User: How does a small protein grip a surface where aromatic and aliphatic side chains lie among charged and polar ones? The target is shikimate kinase from Lentibacillus, and the binder is an 88-residue minibinder.

Target: MRCIYLIGFMGSGKTTVAKETGQLLGWRVIDLDQEIEERFGRISDIFKRKGEHAFRCFESEVLEAVRGDDIIVSTGGGIVENKKNVDYMNYNGYVIHLQASFKEISKRLKNDTDRPLWNNGQKKQRELYTKRLSLYHQAAHFNLSTDCQTPEEIACQIAKLSKSFE

Starting binder: QVNEEALKEIEGRLTGPEKEKFEEIIKNVAEVNLPNEQRISILLAFAKKFLVKNLGFDPKDPKFEDLVKAMMVLFMKEFEKAIEKLKQ

Predicted structure:
Amino acid sequence: MRCIYLIGFMGSGKTTVAKETGQLLGWRVIDLDQEIEERFGRISDIFKRKGEHAFRCFESEVLEAVRGDDIIVSTGGGIVENKKNVDYMNYNGYVIHLQASFKEISKRLKNDTDRPLWNNGQKKQRELYTKRLSLYHQAAHFNLSTDCQTPEEIACQIAKLSKSFE
Amino acid sequence: QVNEEALKEIEGRLTGPEKEKFEEIIKNVAEVNLPNEQRISILLAFAKKFLVKNLGFDPKDPKFEDLVKAMMVLFMKEFEKAIEKLKQ
Repeated sequence: MRCIYLIGFMGSGKTTVAKETGQLLGWRVIDLDQEIEERFGRISDIFKRKGEHAFRCFESEVLEAVRGDDIIVSTGGGIVENKKNVDYMNYNGYVIHLQASFKEISKRLKNDTDRPLWNNGQKKQRELYTKRLSLYHQAAHFNLSTDCQTPEEIACQIAKLSKSFE
Repeated sequence: QVNEEALKEIEGRLTGPEKEKFEEIIKNVAEVNLPNEQRISILLAFAKKFLVKNLGFDPKDPKFEDLVKAMMVLFMKEFEKAIEKLKQ
């Protein structure tokens, strides 16, 4: 199975890079957060009504339902919180971390109100980023800095590397 | 400080299609527009996967770290040649 999983902090450009890479390779593109919302409702509502644990269960269920070859998957920023997800992605494909600096993330998310784990104040934002960065580094096969690069440039690099996948 | 036995084991399995794959990995990583430090980190990730998936080594073997180091010596030798060629 040839599968690429993009991981990274919210605002790192995972969704855009997945679309661009899928276009370059002719691969199917799956956005896991969108899949969760189509099956279970808006993510913010899931957090409010059922809590984060329920969301992580739905996330794992949707991740493991992905089937086929030549797929690029855009994952949610918190998918690495569950080691089972990390083990699944590492076994089934190549995990690429799109690393954006905290400065870039803060700039991109300045006015975004739809992210329940981000909108808790600047101290908590930095704590979340620092925790997640360690988890991304542990989970990923490859780390790609996205600072100072366009989504198209990053997609070209991933497409080139994918020639060496399986 | 590379383990000579590990190097010989890798070289013994690095034939035919596996050698072609080895060379393809180096070419593709050398051509990626990233700083050398990042490209070397990518080579390390490929080395670990290549040892297991392509060459059939056991990642739980106590000597696996020696095999990774030996694989990286081989990757780096060819990577440096590929980078020099691209400058011309």

Expert: It must cover nonpolar groups without stranding polar ones. Every structure and outcome here is computed, not measured.

The binder's I42, A45 and F46, in helix 3, meet the target's strand residue F142, while K49 lies against target Y94 and H141. Binder N28, in helix 2, hydrogen-bonds to target S164, and the following loop rests on the target helix bearing Q157, K160 and L161.

User: Suppose the binder carries E31->Q + L34->P + I42->V. Does it bind more poorly?

Expert: Yes, far more poorly in the prediction, with no reliable pose. Originally E31 grazes target K160, L34 touches Q157, and I42 contacts F142 and L161. Proline may distort the loop, but no single substitution can be blamed.

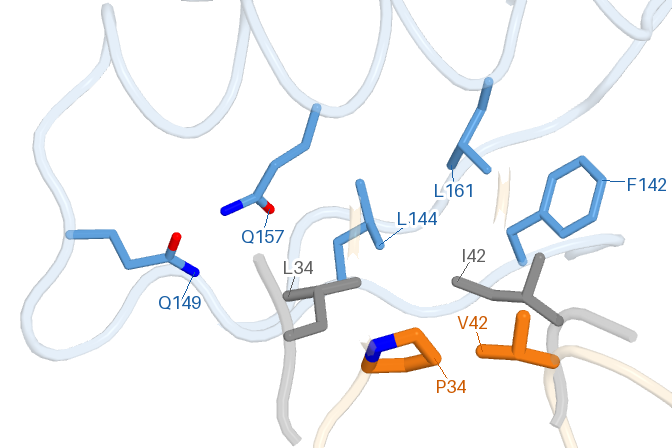
I42->V and L34->P, overlaid on the earlier pose near target F142, Q157 and L161, with old side chains gray, new ones orange and target residues blue. Here and below, any dashes link polar atoms that lie close in one sampled model; the text goes by what most predictions agree on, which may be fewer bonds.

User: Is E31->R + K53->I bad news?

Expert: Yes, predicted binding suffers, and the placement becomes uncertain. E31 and K53 lie near oppositely charged target residues, K160 and E166, so losing those weak attractions may contribute.

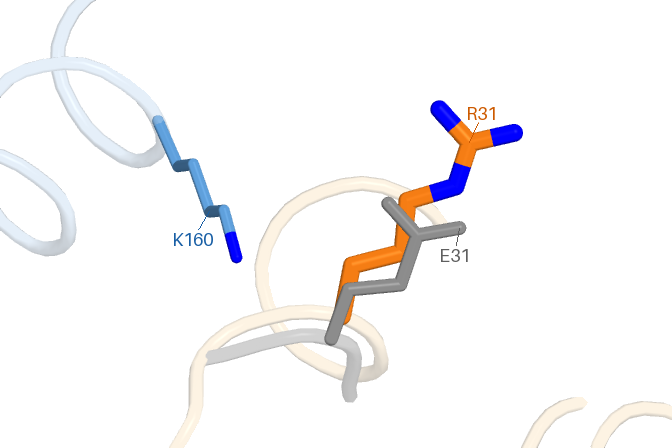
E31->R beside target K160.

User: I would like to know whether A45->V + F46->Y hurts binding.

Expert: It hurts badly in the model, leaving no trustworthy arrangement. A45 sits against target H141 and F142, and F46 against F142, S164 and F165. Either added bulk or a buried hydroxyl could upset that fit.

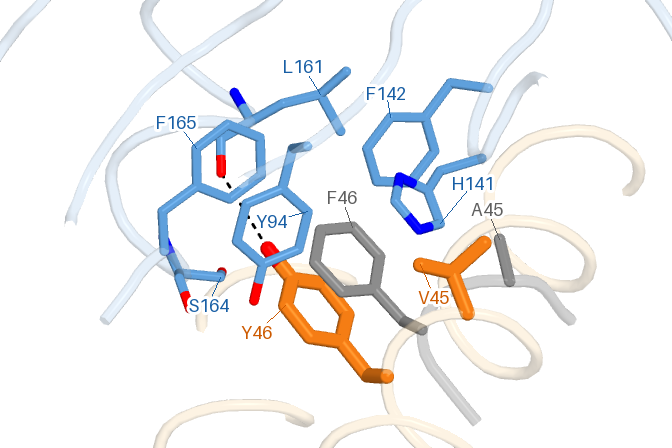
A45->V and F46->Y near target H141, F142 and F165.

User: In which direction does N28->L push binding?

Expert: Sharply downward, by prediction, with no dependable pose. Leucine is similar in size to asparagine but cannot hydrogen-bond to target S164, which suggests that bond matters.

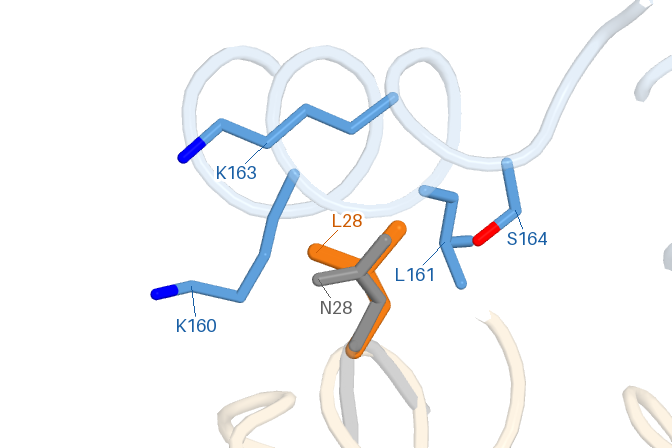
N28->L, overlaid on the earlier pose near target K160 and S164.

User: Suppose E24->F + V32->F is present. Is the binder poorer?

Expert: Yes, it is predicted to be much poorer, without a settled position. E24 only skims target K163 and S164, whereas V32 nestles against Q157, K160 and L161. A ring may not fit there, though the effects are not separated.

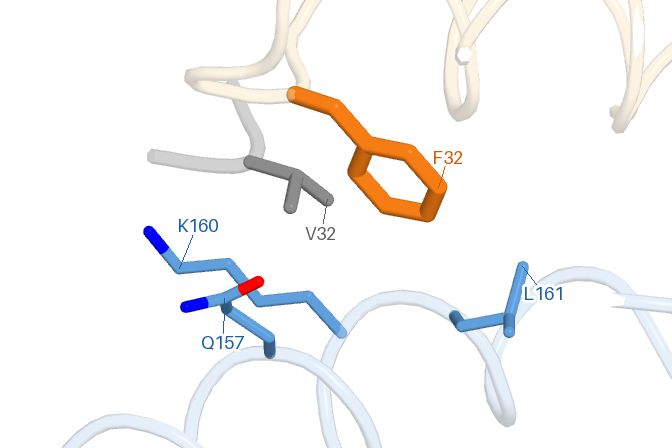
V32->F near target Q157, K160 and L161.

User: Is I25->W + L34->R trouble?

Expert: Yes, expected binding falls steeply, and no convincing complex forms. I25 brushes target S164, and L34 rests on Q157. Tryptophan's bulk or arginine's charge could be responsible.

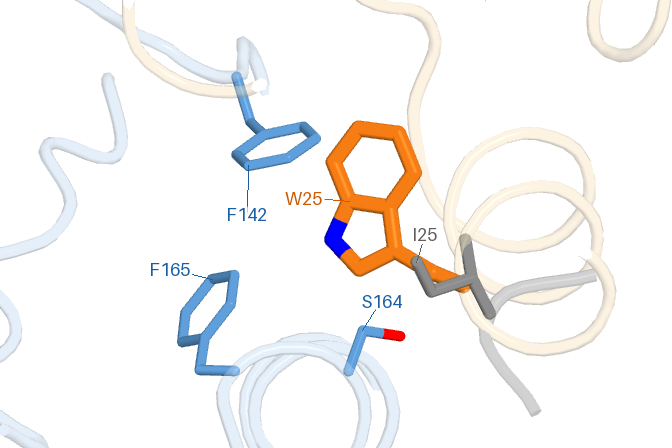
I25->W near target F142, S164 and F165.

User: Tell me whether I42->V + A45->G + E65->K is bad for binding.

Expert: No, predicted binding improves, making this candidate the current lead. V42 keeps target F142 and L161, G45 only skims H141 and F142, and position 65, in helix 4, has no lasting contact before or after. Binder K21 now reaches target S164, and L34 reaches L144. Smaller side chains may let the helix settle closer, but the credit cannot be divided. Evidently V42 is tolerable, despite appearing in the first candidate.

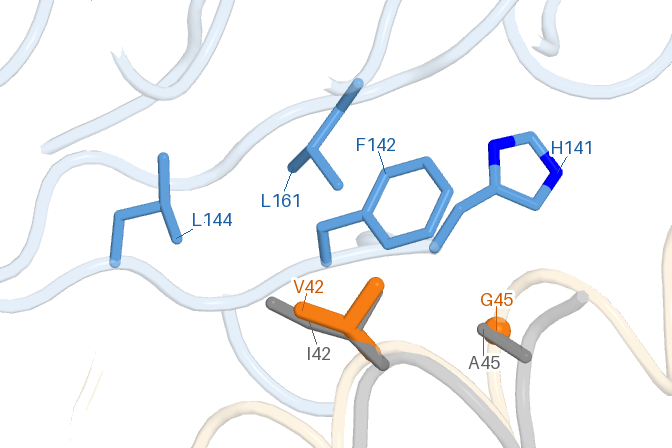
I42->V and A45->G near target H141, F142 and L161.

User: Which way does E31->L move binding?

Expert: Down, in the model. In the current lead, E31 forms a salt bridge with target K160, which leucine hardly reaches. Binder V32 also loses K160 and K21 loses S164, suggesting this edge loosens.

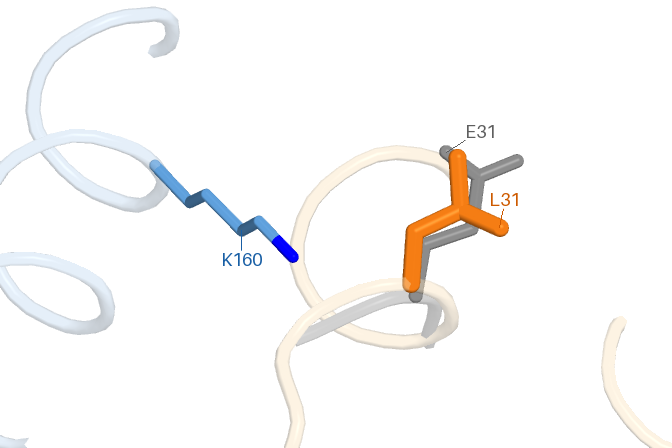
E31->L beside target K160.

User: Suppose we have Q38->I. Does the binder get worse?

Expert: Yes, far worse in the prediction, with no credible pose. Q38, in helix 3, only lightly touches target N143, L144 and S145. A branched nonpolar residue may suit that strand poorly, but such faint contacts hardly explain the drop.

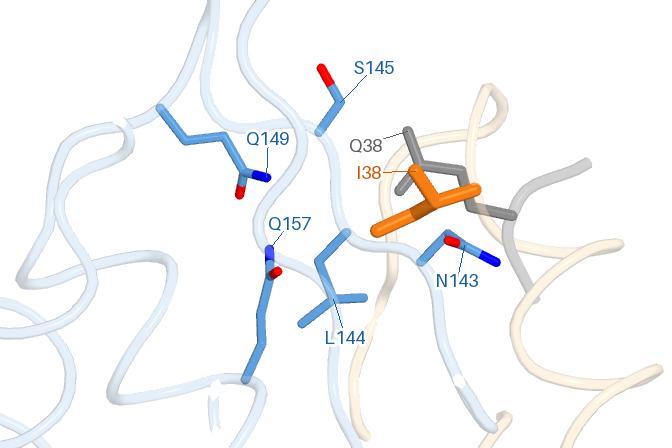
Q38->I near target N143, L144 and S145.

User: Is L34->M + R39->K bad news?

Expert: No, good news: computed binding rises, and this becomes the current lead. Flexible M34 keeps target Q157 but gives up L144, while position 39, in helix 3, stays positive and without a stable contact. The contacts do not explain the gain.

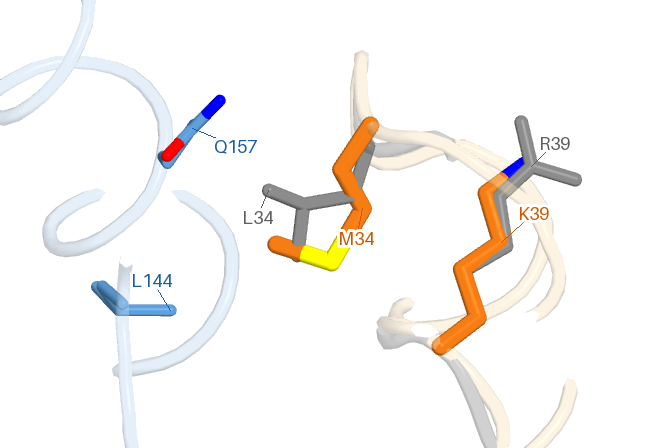
L34->M and R39->K, with target L144 and Q157.

User: I would like to know whether N28->F harms binding.

Expert: It does, severely, according to the prediction, and the pose is unreliable. Like leucine, phenylalanine cannot hydrogen-bond to target S164, strengthening the inference that this position needs a polar group.

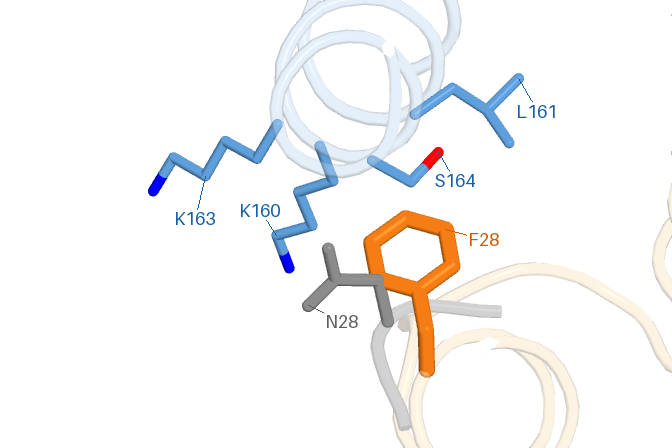
N28->F near target K160 and S164.

User: Where does L44->N push binding?

Expert: Nowhere much, by prediction, so the current lead stands. Neither side chain at this helix 3 position engages the target steadily, which probably explains the tolerance.

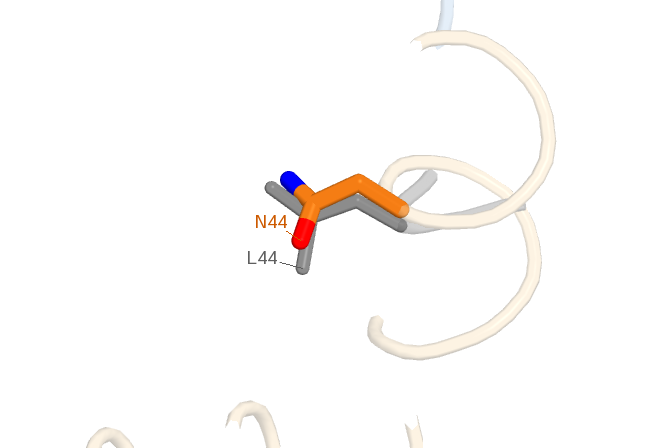
L44->N, with no target residue close enough to draw.

User: Suppose I25->Y + K53->L is present. Is binding poorer?

Expert: Yes, it is predicted to be far poorer. Y25 presses on target S164, which I25 only brushes, and binder Q38 gains S145, but L53 loses lysine's faint contact with M1 and Y94. Binder K21 loses its contact with S164, including a backbone hydrogen bond, and K49 loses its bond to the N90 backbone. The new packing apparently fails to compensate.

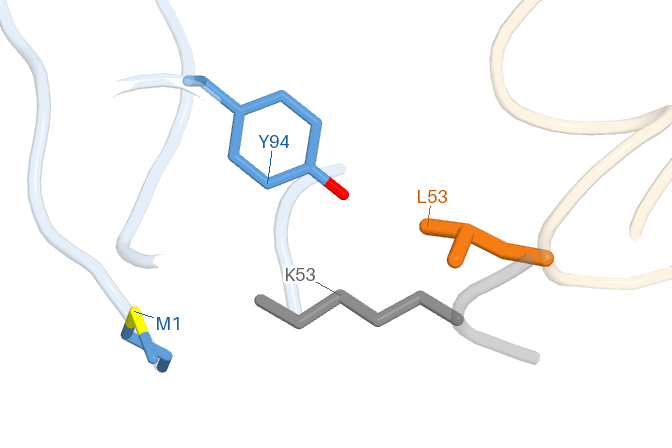
K53->L near target M1 and Y94.

User: Is F50->M a setback?

Expert: No, the prediction is about neutral, and it is not kept. Neither residue at this helix 3 position holds the target steadily, and binder K21 stops packing against S164 at no evident cost.

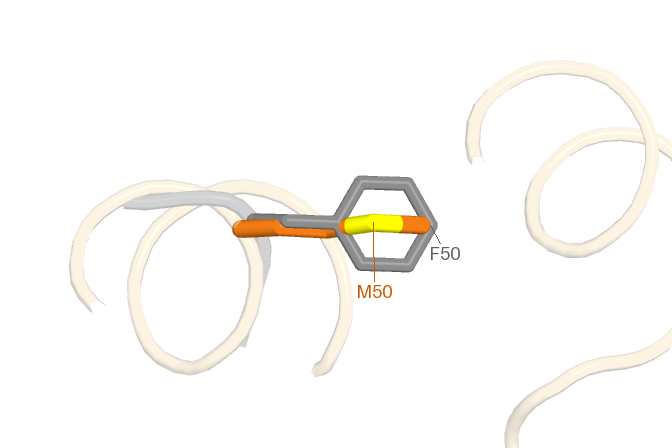
F50->M, with no target residue close enough to draw.

User: Tell me whether K49->L is bad for binding.

Expert: No, modelled binding improves, and this is now the current lead. Lysine hydrogen-bonds to the backbone of target N90 and G93. Leucine gives up those bonds, keeps Y94 and H141, and adds F142, while binder K21 loses its packing on S164. A nonpolar side chain plausibly suits these rings better than a partly buried charge.

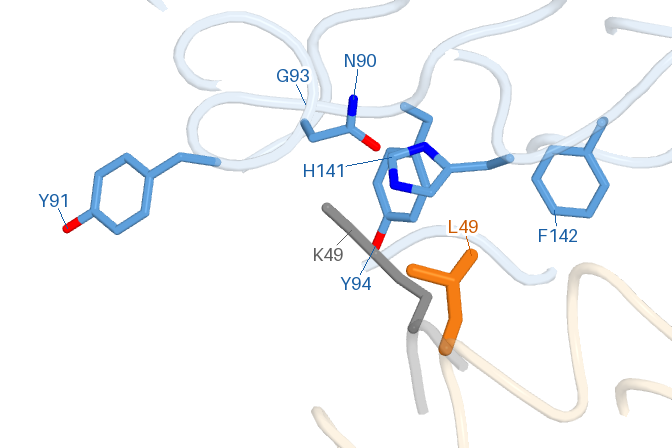
K49->L near target N90, G93, Y94, H141 and F142.

User: In which direction does E31->K push binding?

Expert: Predicted binding stays about level, so the current lead remains. The salt bridge to target K160 disappears, as does V32's contact with it, but binder N28 gains a hydrogen bond to its backbone. That may compensate, so the bridge looks dispensable here, although leucine fares worse at this position.

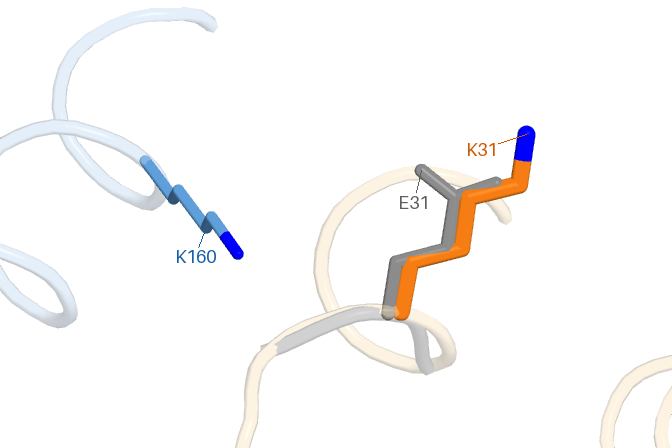
E31->K beside target K160.

User: Which design is best overall, and what does this target want?

Expert: The best carries L34->M + R39->K + I42->V + A45->G + K49->L + E65->K. It is predicted to bind far better than the start, with a confidently modelled interface.

Final binder: QVNEEALKEIEGRLTGPEKEKFEEIIKNVAEVNMPNEQKISVLLGFAKLFLVKNLGFDPKDPKFKDLVKAMMVLFMKEFEKAIEKLKQ

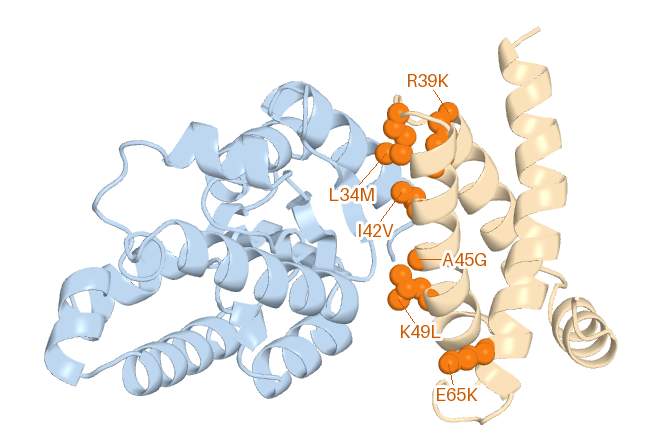
The final complex, with the target pale blue, the binder pale orange and side chains that differ from the start as orange spheres.

The predictions favor a nonpolar helix 3 face, with binder V42, F46 and L49 sharing target F142 and extending to L161, F165, Y94 and H141. Leucine at 49 is the one improvement traced to a single substitution. Glycine at 45 and methionine at 34 are supported only in combinations.

Beside that patch, they favor a hydrogen-bonding asparagine at binder position 28 for target S164, a compact V32 against Q157, K160 and L161, and a charged residue over leucine at 31. Further hydrogen bonds join binder K21 to the S164 backbone, the N33 backbone to Q157, and N54 to E166.

They disfavor nonpolar replacements for binder N28 and Q38. Larger side chains at 25, 32, 45 and 46, and proline or arginine at 34, also look risky, though each appears only alongside other substitutions.